Designing an antibody Fv against phosphomevalonate dehydratase small subunit

The target, phosphomevalonate dehydratase small subunit (residues written without a prefix): MIECRNISKGKAEGELIVSDEAISFLGGVDPETGVVIDPNHELKGQSIKDKILFIPGGKGSTVGSYVIFQMMKNNTAPKAIICLKAEPIIATGAIMSDIPMVDSPSSVEELVNGQMVEVDSDNGKIEIL

The starting Fv (heavy chain H: and light chain L:, each numbered sequentially): VH: EVKLHQSGAELVNPGASVKISCKAPGYTLIDLDMEWVKQRPGHGLEWIGEIWLLIDSINYNEKFKDKATFTADTSSNTAYMQLSSLTSDDSAVYYCAKDQFEYWGQGTTVTVSS VL: DIELTQSPSSMYASLGERVTITCKASQDVYKLLNWFQQKPGKSPKTLIYHSKDLQDGVPSRFSGSGSGQDYSLIISSLEFEDMGIYYCLQNPYTPPTFGGGTKLELK

All structures and binding changes here are predictions from a computational model, not measurements.

1. If the starting Fv, our first reference, takes on H:E50D + H:S57R + L:L32F, its binding will likely be greatly impaired. In the reference, H:E50 in CDR-H2 forms salt bridges with R5 and K85, H:S57 hydrogen-bonds to R5, and L:L32 in CDR-L1 rests against P56. The candidate cannot be placed reliably, so its contacts are unknown. A shorter acid and a new positive charge near R5 are plausible liabilities, and the swaps are dropped.

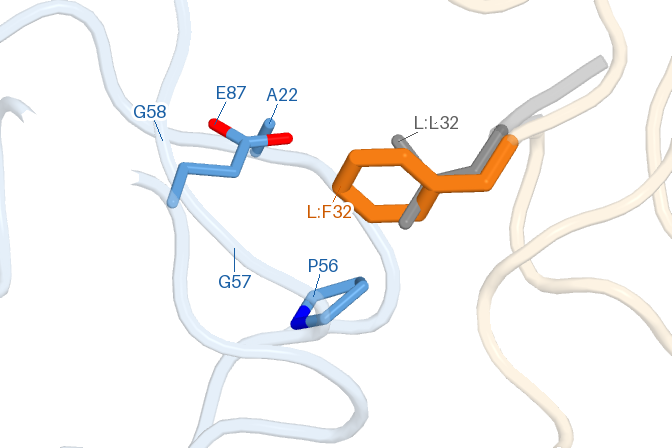
L:L32F beside target A22, P56, G57, G58 and E87, with the old side chain gray, the new one orange and target residues blue. Dashes in these pictures mark polar contacts in a single prediction; the text counts only contacts that most of the models share.

2. As for H:M34F + L:Y93R, the binder is predicted to bind about as well as before. Neither position, in CDR-H1 and CDR-L3 respectively, makes a lasting target contact before or after. H:D31 gains a contact with P88, to no evident benefit, and the reference stands.

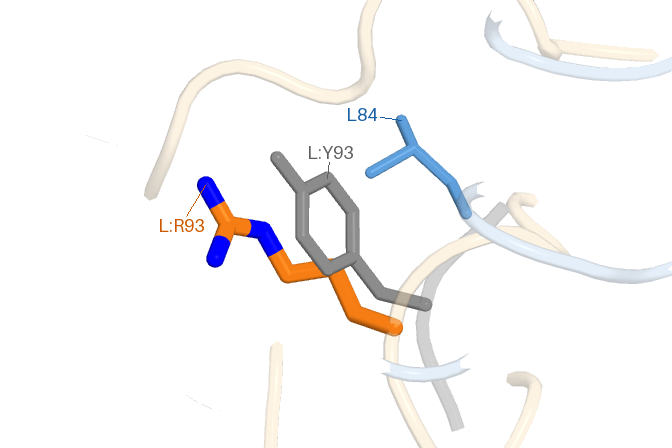
L:Y93R with target L84.

3. Grafting H:E35D + L:Y30R + L:P92A onto the reference improves its predicted grip. In CDR-L1, L:Y30 lies against P56 and L84; the arginine gives up P56, keeps L84 and adds a salt bridge to D20. That charge pair may explain the gain, though no swap is tested alone. L:A92 only grazes L84, where the proline sits snugly, and heavy position 35 makes no stable contact either way. This candidate becomes the reference.

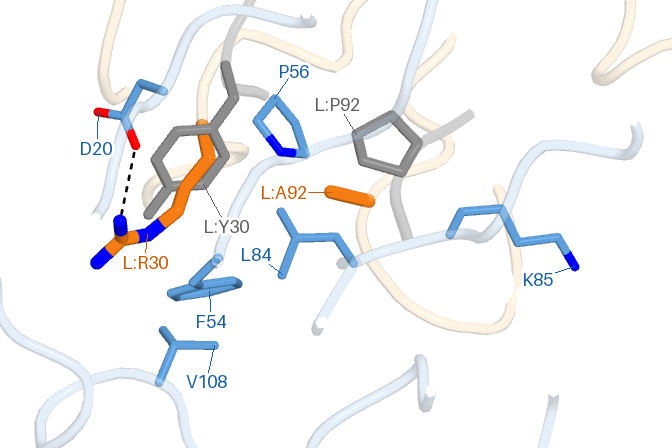
L:Y30R + L:P92A among target D20, P56, L84 and K85.

4. With H:D33Y + L:R30F, predicted affinity stays about level with the reference. The tyrosine in CDR-H1 firms up a glancing contact with P88. The phenylalanine loses the salt bridge but lies against D20, P56 and L84, while H:Q100 loses its packing against K85 and E87. Gains and losses may cancel, and neither swap is kept.

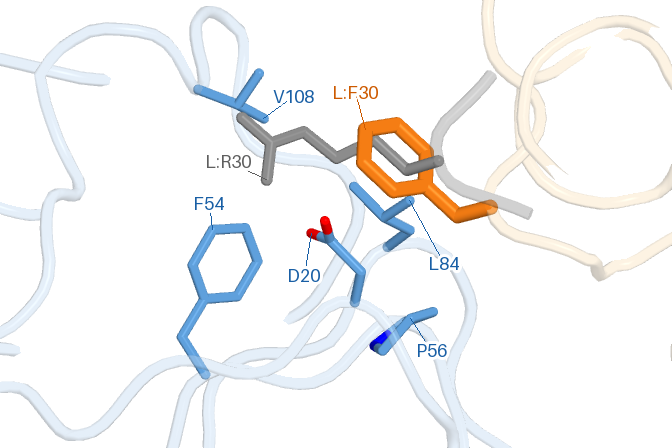
L:R30F with target D20, F54, P56, L84 and V108.

5. If the binder takes on H:Q100K + L:N91E + L:A92T, its engagement with the target will likely be preserved. H:Q100 in CDR-H3 hydrogen-bonds to the backbone of K85 and A86, whereas lysine merely brushes A86 and P88. In CDR-L3, L:E91 skims K85 as the asparagine does, forming no salt bridge. Closer contact between L:T92 and L84 may help offset the lost bonds. The reference is unchanged.

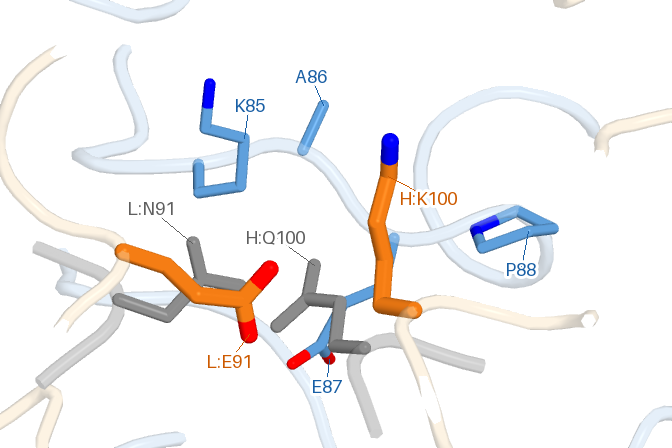
H:Q100K + L:N91E along target K85, A86, E87 and P88.

6. As for H:L54M + L:L32F, the binder ends up binding far worse in the model. H:M54 in CDR-H2 meets the same helix residues as the leucine, A91, T92 and I95, and L:F32 retains P56 and L84. The contacts do not explain the drop. Both leucines stay.

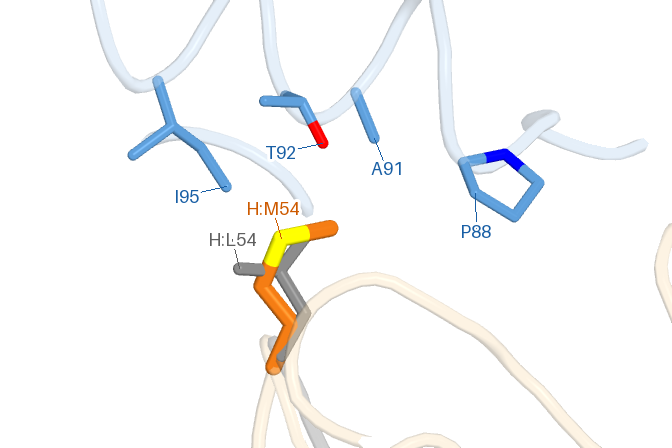
H:L54M with target P88, A91, T92 and I95.

7. Grafting H:D33E + H:W52F onto the reference leaves its modelled grip essentially unchanged. H:W52 in CDR-H2 spans A86, E87, P88 and A91, while the smaller phenylalanine keeps only P88. The longer H:E33 reaches P88 more fully than aspartate does. Covering this proline may matter more than the ring's breadth, but the swaps are not carried forward.

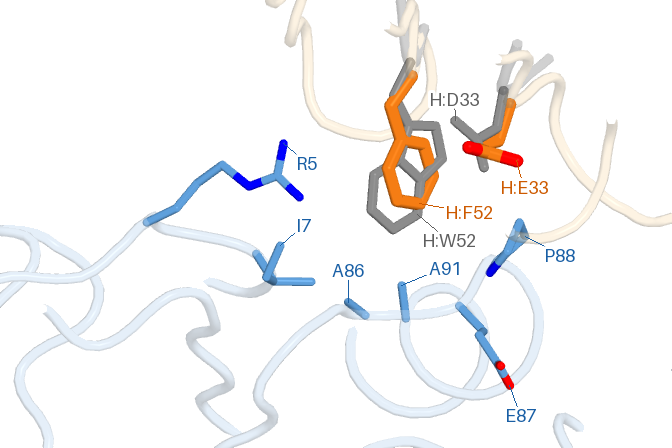
H:D33E + H:W52F near target A86, E87, P88 and A91.

8. With H:D33Y + H:E50A + H:S57N, predicted affinity falls below that of the reference, which stands. H:Y33 settles against P88 and H:N57 preserves the hydrogen bond to R5, but H:A50 forfeits the salt bridges to R5 and K85. Since H:D33Y appears tolerated in candidate 4, losing the acid is the likeliest cause.

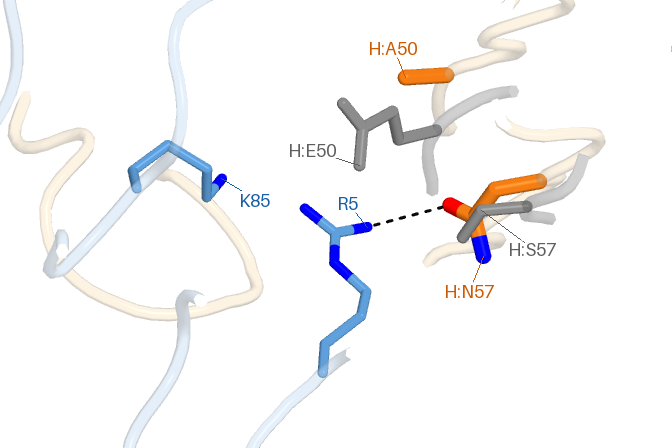
H:E50A + H:S57N with target R5 and K85.

9. If the binder takes on L:L32S + L:A92M, its engagement will likely be impaired. L:L32 covers P56 and L84, whereas the small, polar serine hardly reaches L84. L:M92 makes fuller contact with L84, but the H:S57 hydrogen bond to R5 and the L:K31 salt bridge to E21 disappear. Uncovering a nonpolar patch probably contributes, and both swaps are discarded.

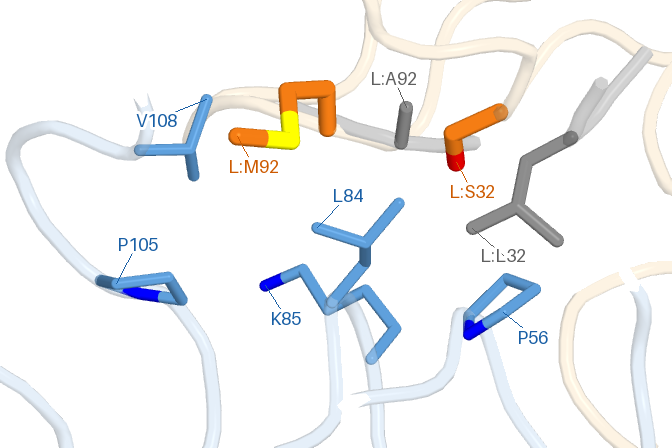
L:L32S + L:A92M among target P56, L84, K85 and V108.

10. As for H:D33T + H:Q100Y, the binder is predicted to bind better. H:Y100 keeps glutamine's hydrogen bond to the A86 backbone, loses the one to K85, and lies along the whole stretch from K85 to P88. H:T33, like the aspartate, only brushes P88. The broad aromatic side chain therefore seems the likelier contributor, and both swaps enter the reference.

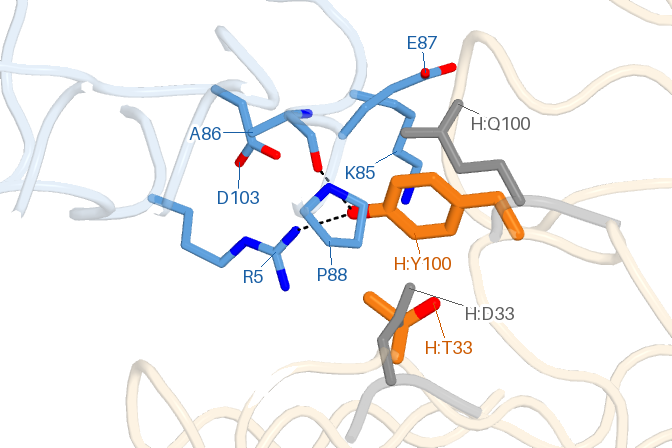
H:D33T + H:Q100Y with target R5, K85, A86, E87 and P88.

11. Grafting H:W52F + L:Y93F onto the reference tightens its predicted grip. H:F52 holds P88 but releases A86 and A91, and H:L54 picks up A91. In CDR-L3, the ring at position 93 sheds its hydroxyl and trades L84 for V108, a suitably nonpolar partner. H:W52F brings no gain alongside H:D33E in candidate 7, so L:Y93F or the changed surroundings may matter here. This candidate becomes the reference.

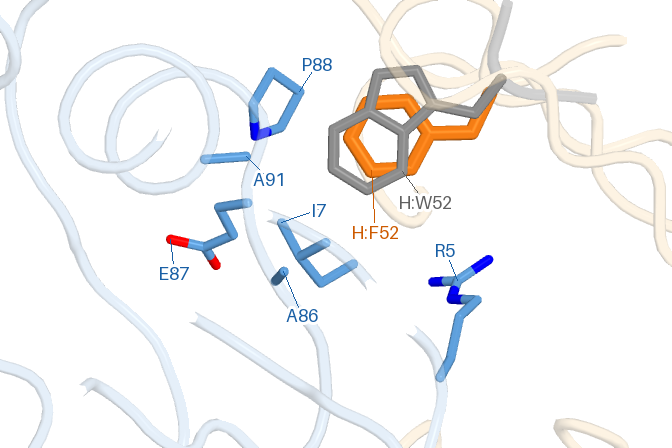
H:W52F near target A86, E87, P88 and A91.

12. With H:E50R + H:I55L + H:Y100P, predicted affinity is greatly diminished. In the reference, H:E50 pairs with R5, H:I55 leans on R5 and I7, and H:Y100 hydrogen-bonds to R5 and the A86 backbone. No dependable complex emerges for the candidate. Arginine could repel R5, and proline offers neither tyrosine's surface nor its hydroxyl. The reference stays.

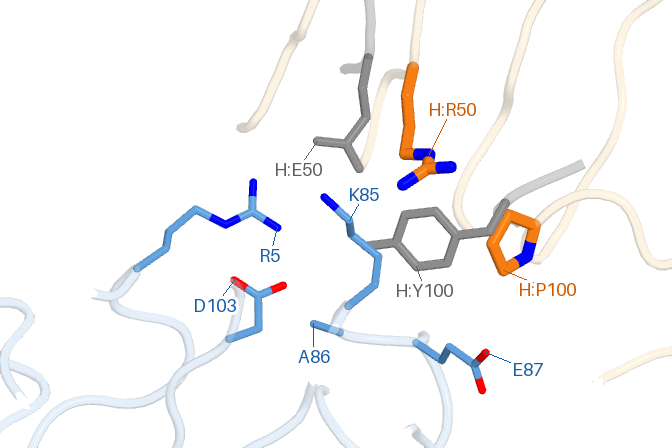
H:E50R + H:Y100P with target R5, K85, A86, E87 and D103.

13. If the binder takes on H:L54Y + H:I55L + L:A92E, its engagement will likely be severely impaired. The reference sets H:L54 against A91 and I95, H:I55 against R5 and I7, and L:A92 at the edge of L84 and K85. The candidate's placement is uncertain, so crowding at the helix or an unwelcome charge beside L84 is only a guess. None of the swaps is kept.

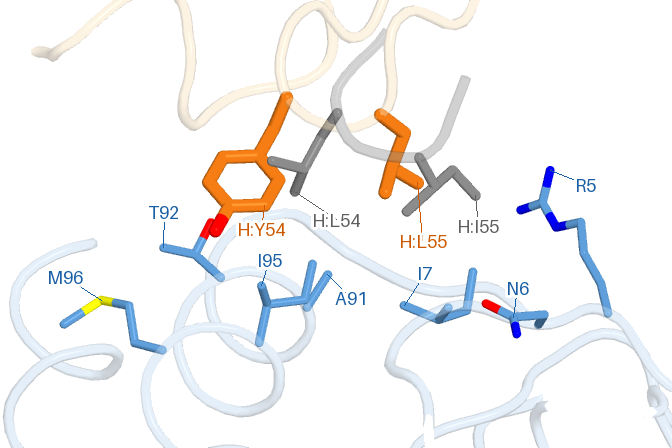
H:L54Y + H:I55L near target R5, I7, A91, T92 and I95.

14. As for H:L54P + H:Y100R, the binder is expected to bind far worse. H:P54 touches P88 instead of A91 and I95. H:R100 gains a salt bridge to E87 but loses tyrosine's hydrogen bonds to R5 and A86. The new charge pair apparently cannot repay the combined losses, and the reference holds.

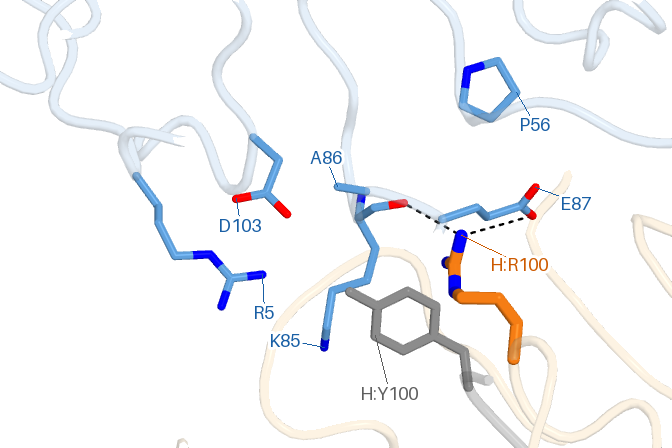
H:Y100R with target R5, K85, A86 and E87.

15. Grafting H:F52G + L:K31G onto the reference sharply loosens its modelled grip. Glycine removes both the ring against P88 and the CDR-L1 lysine against D20, and neither position keeps a stable contact. H:T33 also loses P88, and H:I55 loses R5. Lost surface and floppier loops probably outweigh a new salt bridge from L:K52 to E21, and the swaps are dropped.

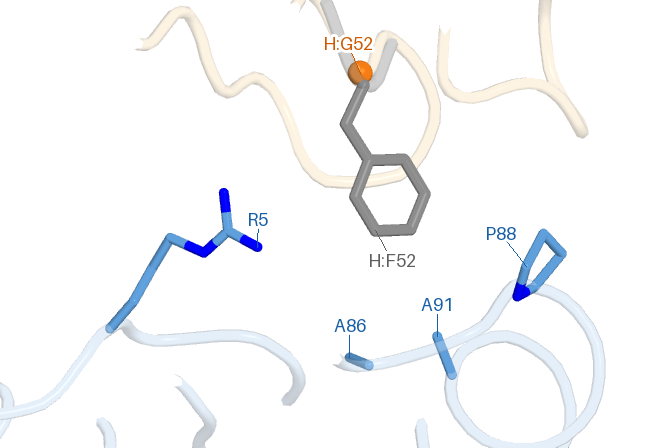
H:F52G with target R5, A86, P88 and A91.

16. With H:L54F + L:L32D, computed affinity falls far below that of the reference, which stands. H:F54 keeps I95 but exchanges A91 for T92. L:D32 scarcely reaches L84, whereas leucine nestles against L84 and K85, and H:Y100 loses its hydrogen bond to R5. Either extra bulk at the helix or a charge on a nonpolar patch could be responsible.

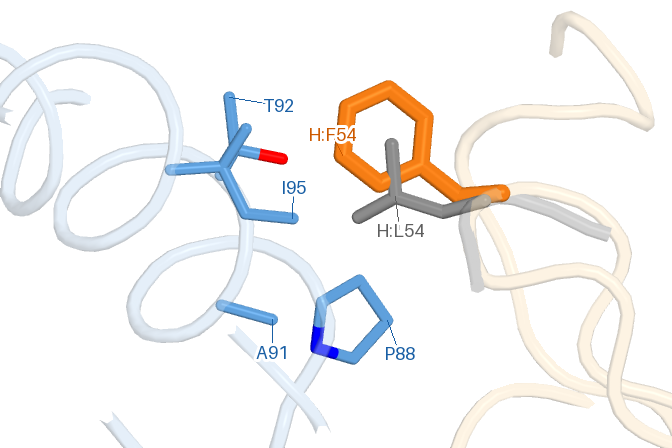
H:L54F with target P88, A91, T92 and I95.

The best design is candidate 11, predicted to bind far better than the start. It carries H:D33T + H:E35D + H:W52F + H:Q100Y + L:Y30R + L:P92A + L:Y93F.

Its sequence: VH: EVKLHQSGAELVNPGASVKISCKAPGYTLIDLTMDWVKQRPGHGLEWIGEIFLLIDSINYNEKFKDKATFTADTSSNTAYMQLSSLTSDDSAVYYCAKDYFEYWGQGTTVTVSS VL: DIELTQSPSSMYASLGERVTITCKASQDVRKLLNWFQQKPGKSPKTLIYHSKDLQDGVPSRFSGSGSGQDYSLIISSLEFEDMGIYYCLQNAFTPPTFGGGTKLELK

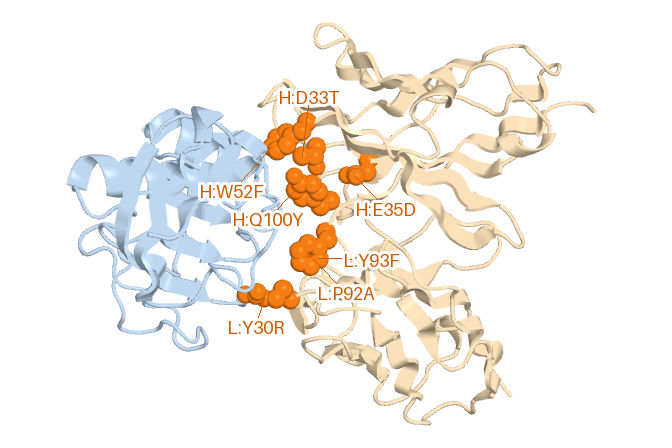
The final complex, with the target pale blue, the binder pale orange and side chains that differ from the start as orange spheres.

Because the swaps always come in groups, preferences at single positions are inferences. On the heavy chain, the predictions favor glutamate at H:50 to pair with R5, supported by H:I55 and H:S57, and tyrosine at H:100 to line the K85 to E87 loop and hydrogen-bond to its backbone. They also favor an aromatic ring at H:52 over P88, where phenylalanine suffices, and leucine at H:54 against A91 and I95 of the helix.

On the light chain, they favor leucine at L:32 beside L84, phenylalanine at L:93 against V108, and arginine at L:30 near D20, although phenylalanine also seems tolerated there. H:33 accepts varied side chains. The predictions argue against shortening, removing or reversing the acid at H:50, stripping contact residues to glycine, putting proline at H:54 or H:100, and replacing H:L54 or L:L32: every candidate that changes either leucine is predicted to bind worse, even when the replacement is hydrophobic.